# Minibinder variants against a C2H2-type domain-containing protein

An acidic protein surface with exposed hydrophobic side chains poses a mixed chemical problem. A binder has to shield the nonpolar groups from water while leaving each nearby charge either solvated or paired. The target here, a C2H2-type domain-containing protein, has such a surface, and the binder is a 77-residue minibinder with four helices.

Target sequence: MQIHPYWGNVGQDWAGFSSDITFNHSFFQGSDIEIFLGEEFDEDGDEIEEAPTSAQLDGFAATYQHFMNNMESCLDELCQKAFERYQRLYAHYYEHTEESGEPPLNVDTIDKHDPYIKELMYLRVLEGHTVKLTIRYELDTEHGMEFRFENGLIAAVGGIATT

Starting binder: GAEAAKAKLAEGNPELISHLRFAYKSVKTAVKNDGMNPEQARKAAEKEANYFSGILKKFDVEQNDFVDFIAEQVAKR

This is the structural model for those sequences.
């Protein structure tokens, strides 16, 4: 087992290899959010059992630090894209009593949508300057909401395990 | 029971496995933070099964099998 200078003890955990250090940011509820390092599954859908190499861990550290240095910009984009996804996929249901059977949520601004995306479950740092954030989405707990950032910009938004 | 859910996992469906791990983490965290007994942990697993009912149906996993599996995994050290 190898202790990495940045990540600390990198060991197999419940969703792949995790870091000793954890993620914290005031936008999200909770603390000490797990950071996973590397892909969970290979191209065949098989679980990856090989630990990241020291070189991969160095690259992941650079990727993560760049993400953290640009965190406010990343969050602004996340909130905007999350709200756009709400408008596209969920608003027709939640804003119309005839569809939901409930009063409209009246979520018509990004700020009014933010409370629904506060439960960050974990982060994943990958090759290709990539960070994924996986969120339990309160308005669709089955599918969640997952964001893939490449070089600090959102490249994909989808449900859990789809980006 | 839990063995039926385990058999579905052995089929290697990443979507199913990812959701099962998400559910496991949610229940284990609740058990740790709230000091849950096994009955309370099972009720937490039932809540997760309801959240993922569509995924379970898609992969032909019975909710009680899912609950049995999560409760068993959480009870391990």
């Amino acid at each position: 087992m190898q202790i990495h200078p940045y990540w600390g003890n990198v060991g197999q955990d419940w969703a792949g290899f995790s870091s000793d250090i954890t993620f914290n940011h005031s936008f999200f509820q909770g603390s000490d959010i797990e950071i996973f390092l590397g892909e969970e599954f290979d191209e065949d859908g098989d679980e990856i059992e090989e630990a990241p190499t020291s070189a991969q861990l160095d690259g992941f550290a650079a990727t993560y630090q760049h993400f953290m240095n640009n965190m406010e910009s990343c969050l602004d984009e996340l909130c905007q894209k999350a709200f756009e996804r709400y408008q596209r996929l969920y608003a027709h249901y939640y804003e119309h009593t005839e569809e939901s059977g409930e009063p409209p949520l009246n979520v018509d601004t990004i700020d009014k949508h933010d409370p629904y995306i506060k439960e960050l479950m974990y982060l994943r740092v990958l090759e290709g300057h990539t960070v994924k954030l996986t969120i339990r989405y309160e308005l669709d707990t089955e599918h969640g909401m997952e964001f893939r950032f490449e070089n600090g910009l959102i490249a994909a938004v989808g449900g859990i395990a789809t980006t | 029971g839990a063995e039926a859910a385990k058999a579905k996992l052995a089929e290697g469906n990443p979507e199913l496995i990812s959701h099962l791990r998400f559910a496991y983490k949610s229940v284990k965290t609740a058990v740790k933070n709230d000091g849950m007994n096994p009955e309370q942990a099972r009720k937490a697993a039932e809540k997760e099964a309801n959240y993922f009912s569509g995924i379970l149906k898609k992969f032909d996993v019975e909710q009680n099998d899912f609950v049995d599996f999560i409760a068993e995994q959480v009870a391990k050290r």

All structures and binding outcomes below are computer predictions, with no measurement behind them. Each round adds mutations to the template, meaning the best design so far, and is compared with it. Mutations are always in the binder.

## Binder helix 2 and its neighbouring helices

Round 1 combines K25V in helix 2 with A71M in helix 4. The interface with the target is predicted to be less stable. Both mutations add hydrophobic character, but neither this variant nor the starting binder can be placed reliably on the target, so contacts cannot explain the result.

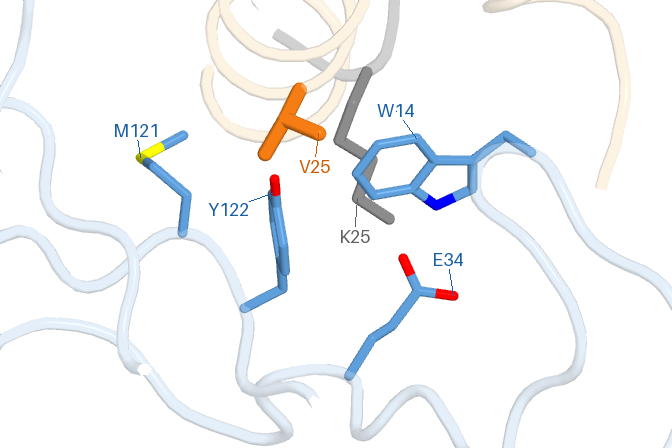
K25V near target W14, E34, M121 and Y122, with the old side chain in gray, the new one in orange and target residues in blue. Throughout, dashed lines are the polar contacts of just the one model drawn; the text counts only contacts that most of the models share.

Round 2 tries H19D in helix 2 and S53H in helix 3. With these in place, the binder is expected to bind worse. An added carboxylate may be unwelcome near an acidic target, though the binding geometry is too uncertain to tell.

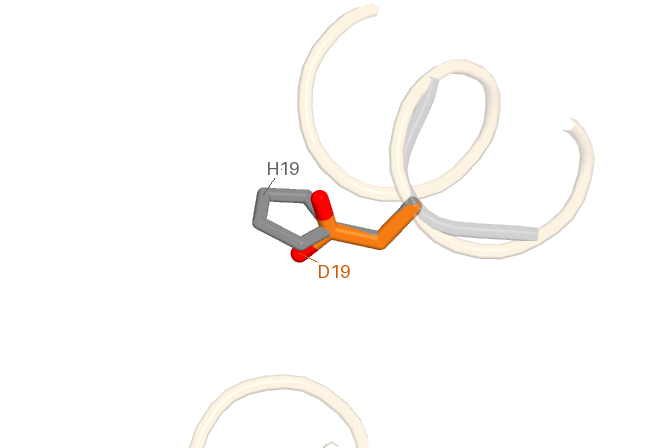
H19D, with the old binder laid onto the new pose and no target residue close enough to draw.

Round 3 makes R21K and K25R in helix 2 and Y51V in helix 3. Owing to these mutations, the modelled complex weakens. The first two keep their positive charges while changing shape, and the third removes an aromatic ring. No dependable pose shows which matters.

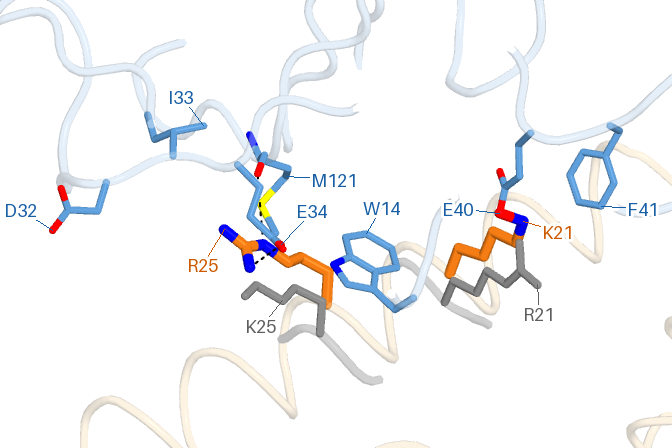
R21K and K25R near target residues including W14, E34, E40, F41 and M121.

Round 4 brings R21M, Y51D and G54R, and the computed interface is less stable. Helix 2 loses a positive charge, while helix 3 exchanges a ring and a glycine for charged side chains. The binder's position on the target remains unsettled.

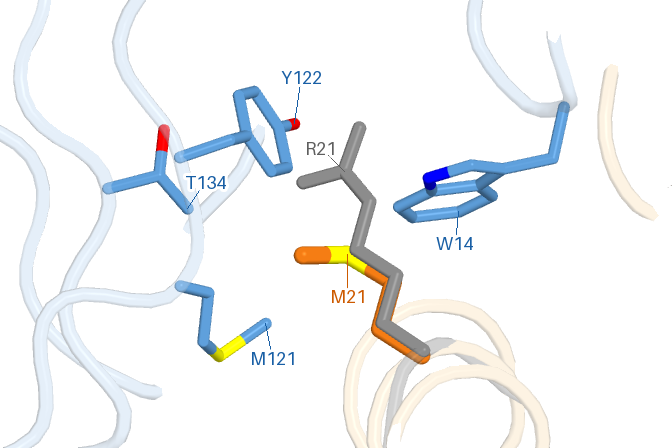
R21M near target W14, M121, Y122 and T134, with the old binder laid onto the new pose.

Round 5 pairs R21L with F52V, and the binder is predicted to bind worse. Leucine cannot form arginine's salt bridges, and valine offers helix 3 less packing surface than phenylalanine. Either could be costly, but there are no trustworthy contacts to check.

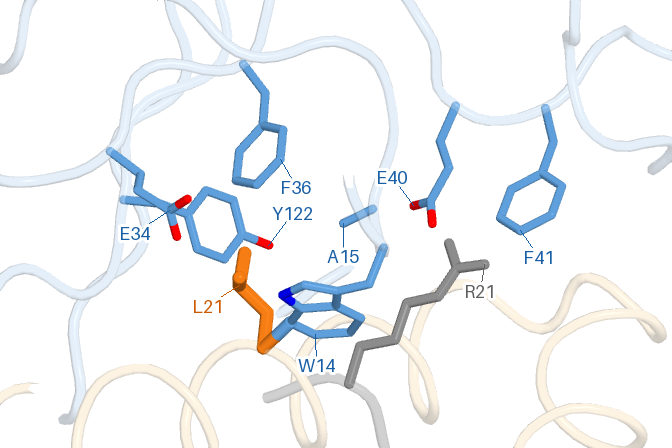
R21L near target W14, A15, E34, F36, E40, F41 and Y122.

Round 6 combines K25V, Y51D and F59Y. The complex weakens in the prediction, again without a well-defined binding mode. Alongside two mutations already seen, F59Y adds a hydroxyl to a helix 3 ring, and the three effects cannot be separated.

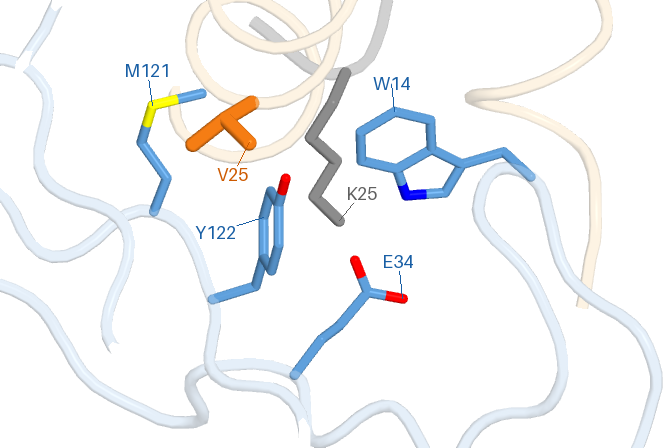
K25V near target W14, E34, M121 and Y122.

Round 7 introduces P14M early in helix 2 and G54K in helix 3. The predicted interface loses stability. Long, flexible side chains replace two residues with distinctive backbone preferences, but the pose is too uncertain to supply a reason.

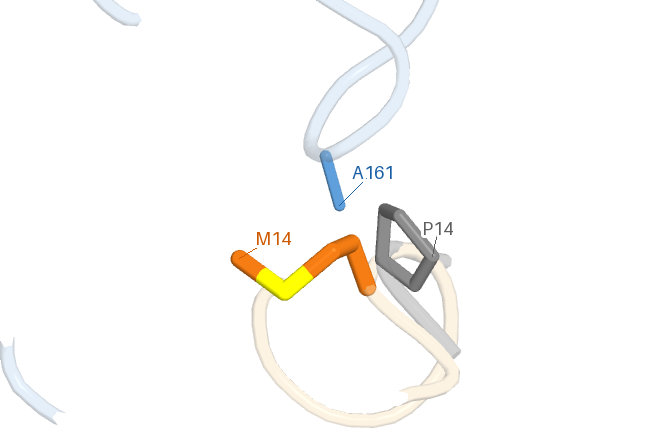
P14M near target A161, with the old binder laid onto the new pose.

Round 8 makes H19L and E48P, with which the binder is expected to hold the target less well. Proline lacks a backbone NH and may disturb helix 3, an inference from chemistry alone since the placement is unreliable. The starting binder is still the template.

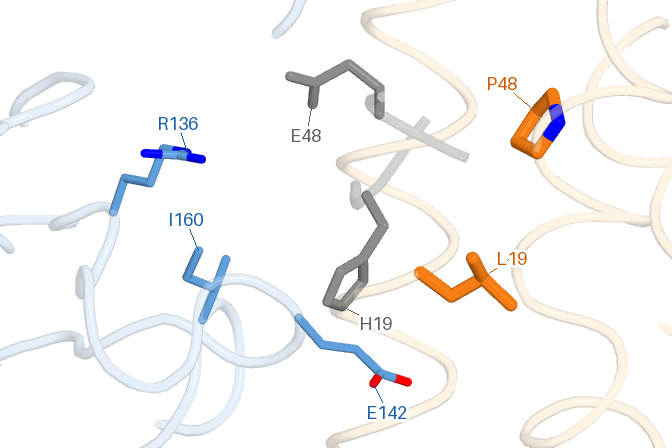
H19L and E48P near target R136, E142 and I160.

## The start of helix 2 and the target loop around F41

Round 9 places P14V, E15Q and L20F in helix 2. The interface is predicted to be more stable, and this variant becomes the template.

The binder now has a defined pose, with its V14 resting against target loop residues F41 and G45. Binder Q15 only grazes target A161, and binder F20 has no consistent partner. Valine plausibly suits the nonpolar ring of F41, and losing a glutamate may ease repulsion from the acidic target. Because the mutations arrive together, none can take the credit alone.

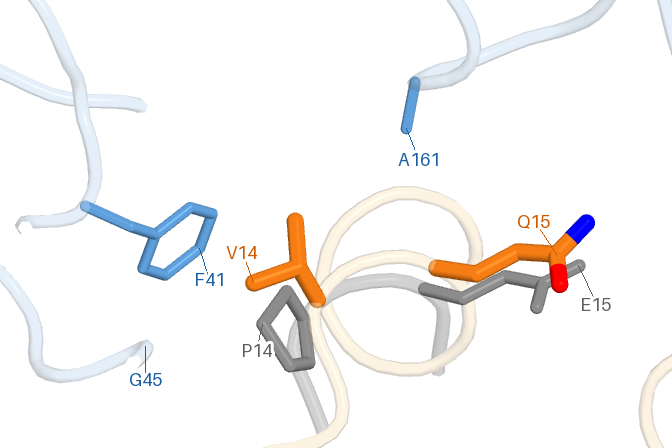
P14V and E15Q near target F41, G45 and A161.

## The middle of helix 2 and the target strands

Round 10 adds K25V and N33K, both in helix 2. With these in place, the binder is predicted to bind far better, and both are carried into the template.

Binder K25 previously lay against target W14 and formed a salt bridge with target E34. V25 instead meets F36, M121 and Y122, a hydrophobic patch on the target's strands. Elsewhere, binder L9 gains contact with target W14 and binder F22 with target Y122, although binder R21 also comes near the like charge of target R124. Position 33 makes no lasting contact before or after.

A compact nonpolar side chain may let helix 2 seat well enough to outweigh the lost salt bridge, though N33K could contribute through overall charge. K25V also appears in the lower-ranked variants of rounds 1 and 6, so any benefit seems to depend on the rest of the sequence.

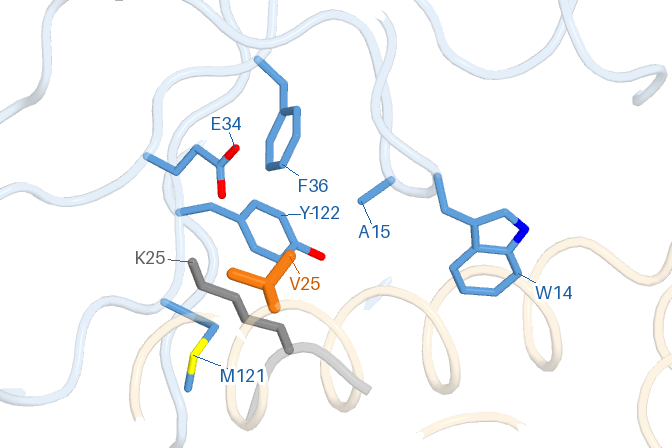
K25V among target W14, A15, E34, F36, M121 and Y122.

Round 11 tries R21K and V25R. Owing to this pair, the modelled complex weakens greatly, and the template is retained.

Binder K21 keeps arginine's salt bridges to target E40 and E47 and still touches target W14, but loses the hydrogen bond to the W14 backbone and the packing against target A15. Binder R25 leaves the hydrophobic patch for target W14 and E34, as lysine did. Binder L9 and F20 lose their contacts with W14, and binder F22 loses target Y122, while binder V14 regains target G45. The similar behaviour of lysine and arginine suggests that a long cation fits position 25 poorly, although R21K may share the blame.

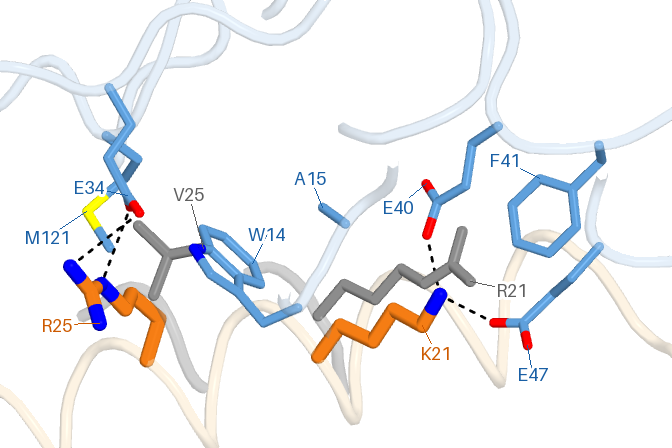
R21K and V25R near target residues including W14, A15, E34, E40 and E47.

Round 12 makes V14A, F22V and K28M along helix 2. The predicted interface is far less stable, and the mutations are not kept.

In the template, binder V14 touches target F41, and binder K28 pairs with target D13 and E34. Binder F22 nestles among target M121, Y122, T134, I135, R136 and I160. Valine probably cannot fill that space, while alanine shortens the reach of position 14 and methionine removes the charge at 28. The variant has no reliable pose, so these reasons rest on the old contacts.

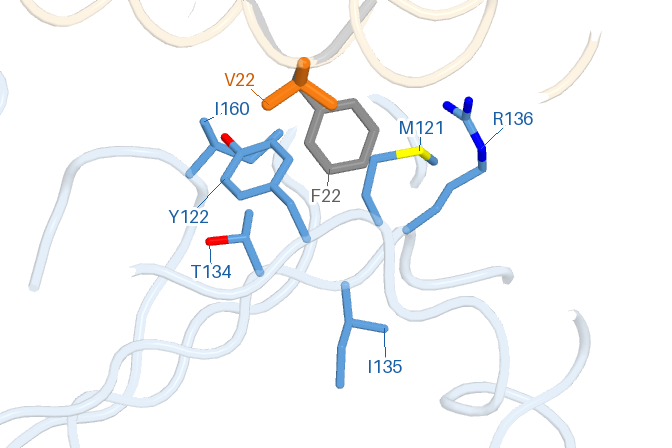
F22V among target M121, Y122, T134, I135, R136 and I160, with the variant laid onto the template's pose.

## The flanks at target R136, E142 and D13

Round 13 changes helix 3 with Y51K and I55Y. The binder is expected to bind far worse, so the template stands.

Binder Y51 had leaned on target R136 and T141, while binder I55 met target E142 through packing and a backbone hydrogen bond. Lysine would put a positive charge beside R136, and tyrosine might crowd the E142 loop. Neither idea can be checked, since the variant no longer settles in a clear position.

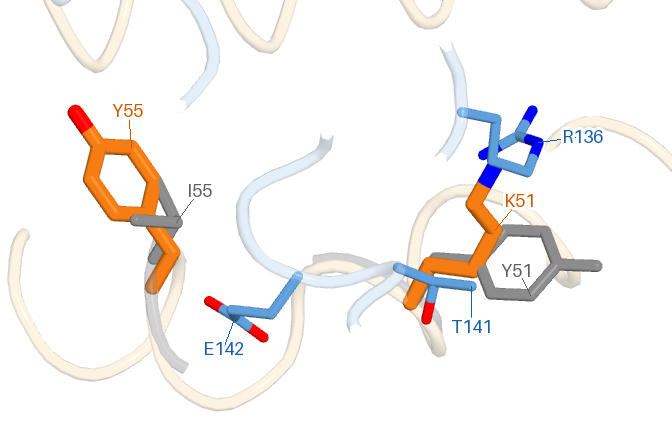
Y51K and I55Y near target R136, T141 and E142, with the variant laid onto the template's pose.

Round 14 pairs Y24H in helix 2 with E48G in helix 3. The computed complex weakens sharply, and neither mutation is carried forward.

Binder Y24 had hydrogen-bonded to target D13 and covered D13, W14 and A15. The variant adopts a different pose, with H24 against target F41 and E47. Binder G48 has no stable contact where glutamate formed a salt bridge with target R136. Losing anchors on two helices may let the binder shift, and glycine may also loosen helix 3.

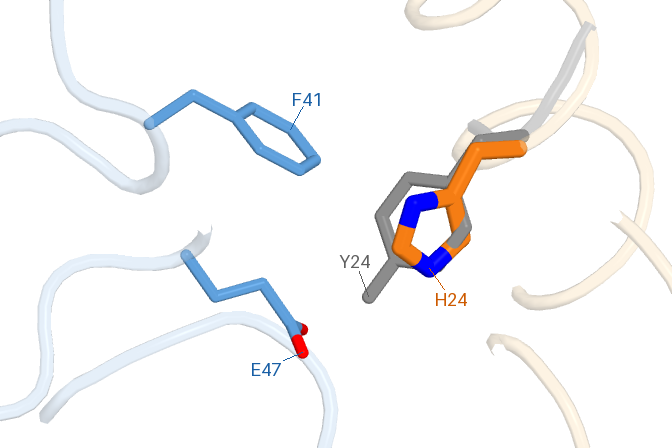
Y24H near target F41 and E47, with the old binder laid onto the new pose.

## The target loops at W14 and I160

Round 15 combines L9P in helix 1 with S18T and K28F in helix 2. The interface is predicted to be much less stable, leaving the template unchanged.

Binder L9 had contacted target W14, and binder S18 only brushed target F41, Y122, I160 and A161. Proline may distort helix 1, threonine adds a branch close to the backbone, and phenylalanine cannot replace the salt bridges from K28 to target D13 and E34. With no credible pose for the variant, the cause stays open.

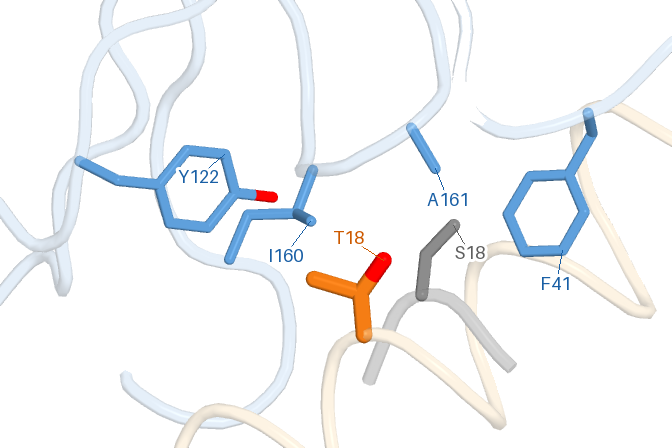
S18T near target F41, Y122, I160 and A161.

Round 16 introduces Q15F, S26Y and G54K. With these in place, predicted binding is far worse, and the template is kept.

Binder S26 had fitted against target M121 and hydrogen-bonded to target R136. Binder G54 made a backbone hydrogen bond to target E142, and binder Q15 lightly touched target A161. None of the replacements holds a steady contact. Positions 26 and 54 may need small residues for a close approach, although neither is tested alone.

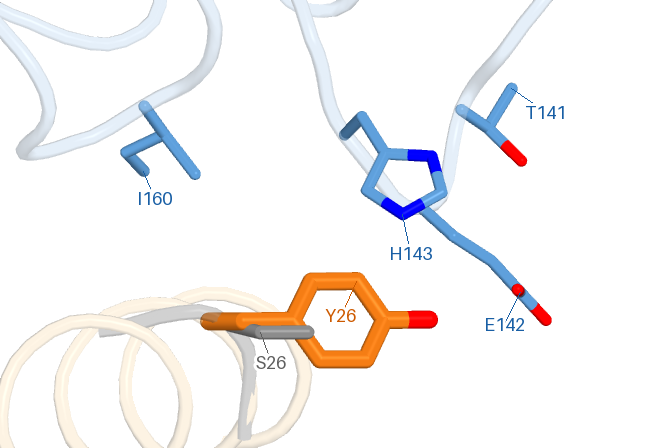
S26Y near target T141, E142, H143 and I160, with the old binder laid onto the new pose.

## The whole interface

The best design in the series is the round 10 template, which carries P14V, E15Q, L20F, K25V and N33K. It has a confidently modelled interface and is predicted to bind far better than the starting binder.

Final binder: GAEAAKAKLAEGNVQLISHFRFAYVSVKTAVKKDGMNPEQARKAAEKEANYFSGILKKFDVEQNDFVDFIAEQVAKR

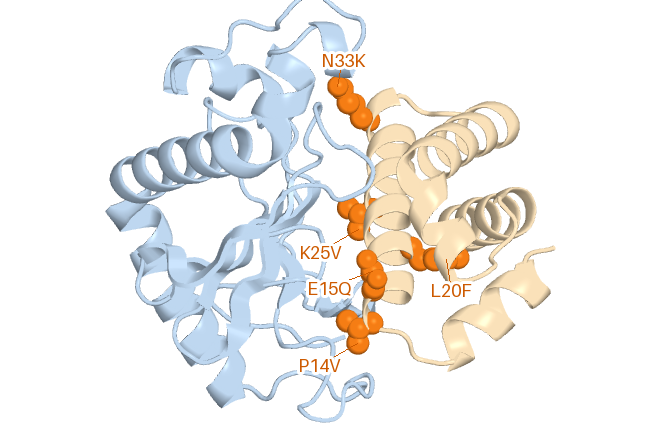
The whole final complex, with the target in pale blue, the binder in pale orange and side chains that differ from the start as orange spheres.

The predictions favor a binder whose helix 2 lays nonpolar side chains on the target's strands: an aromatic ring at 22 among M121, Y122 and I160, and a compact hydrophobe at 25 against F36, M121 and Y122. Binder V14 and I17 cover target F41, while binder L9, F20, R21, Y24, F69 and Q73 gather around target W14.

Around this centre, the favored design matches polar groups. Binder R21 pairs with target E40 and E47, binder K28 with target D13 and E34, and binder E48 with target R136. Binder Y24 and R77 also engage target D13. Binder H19, Y51, F52, G54 and I55 hold the target's T141 and E142 loop, and a small hydrogen-bonding residue at 26 fits beside target R136.

The predictions disfavor long cations at binder position 25, smaller replacements for the rings at 22 and 24, a charge at 51, bulk at 26, 54 or 55, loss of the salt bridges at 28 and 48, and new prolines within helices. Every round changes several residues, so these preferences are inferences from combined outcomes and modelled contacts.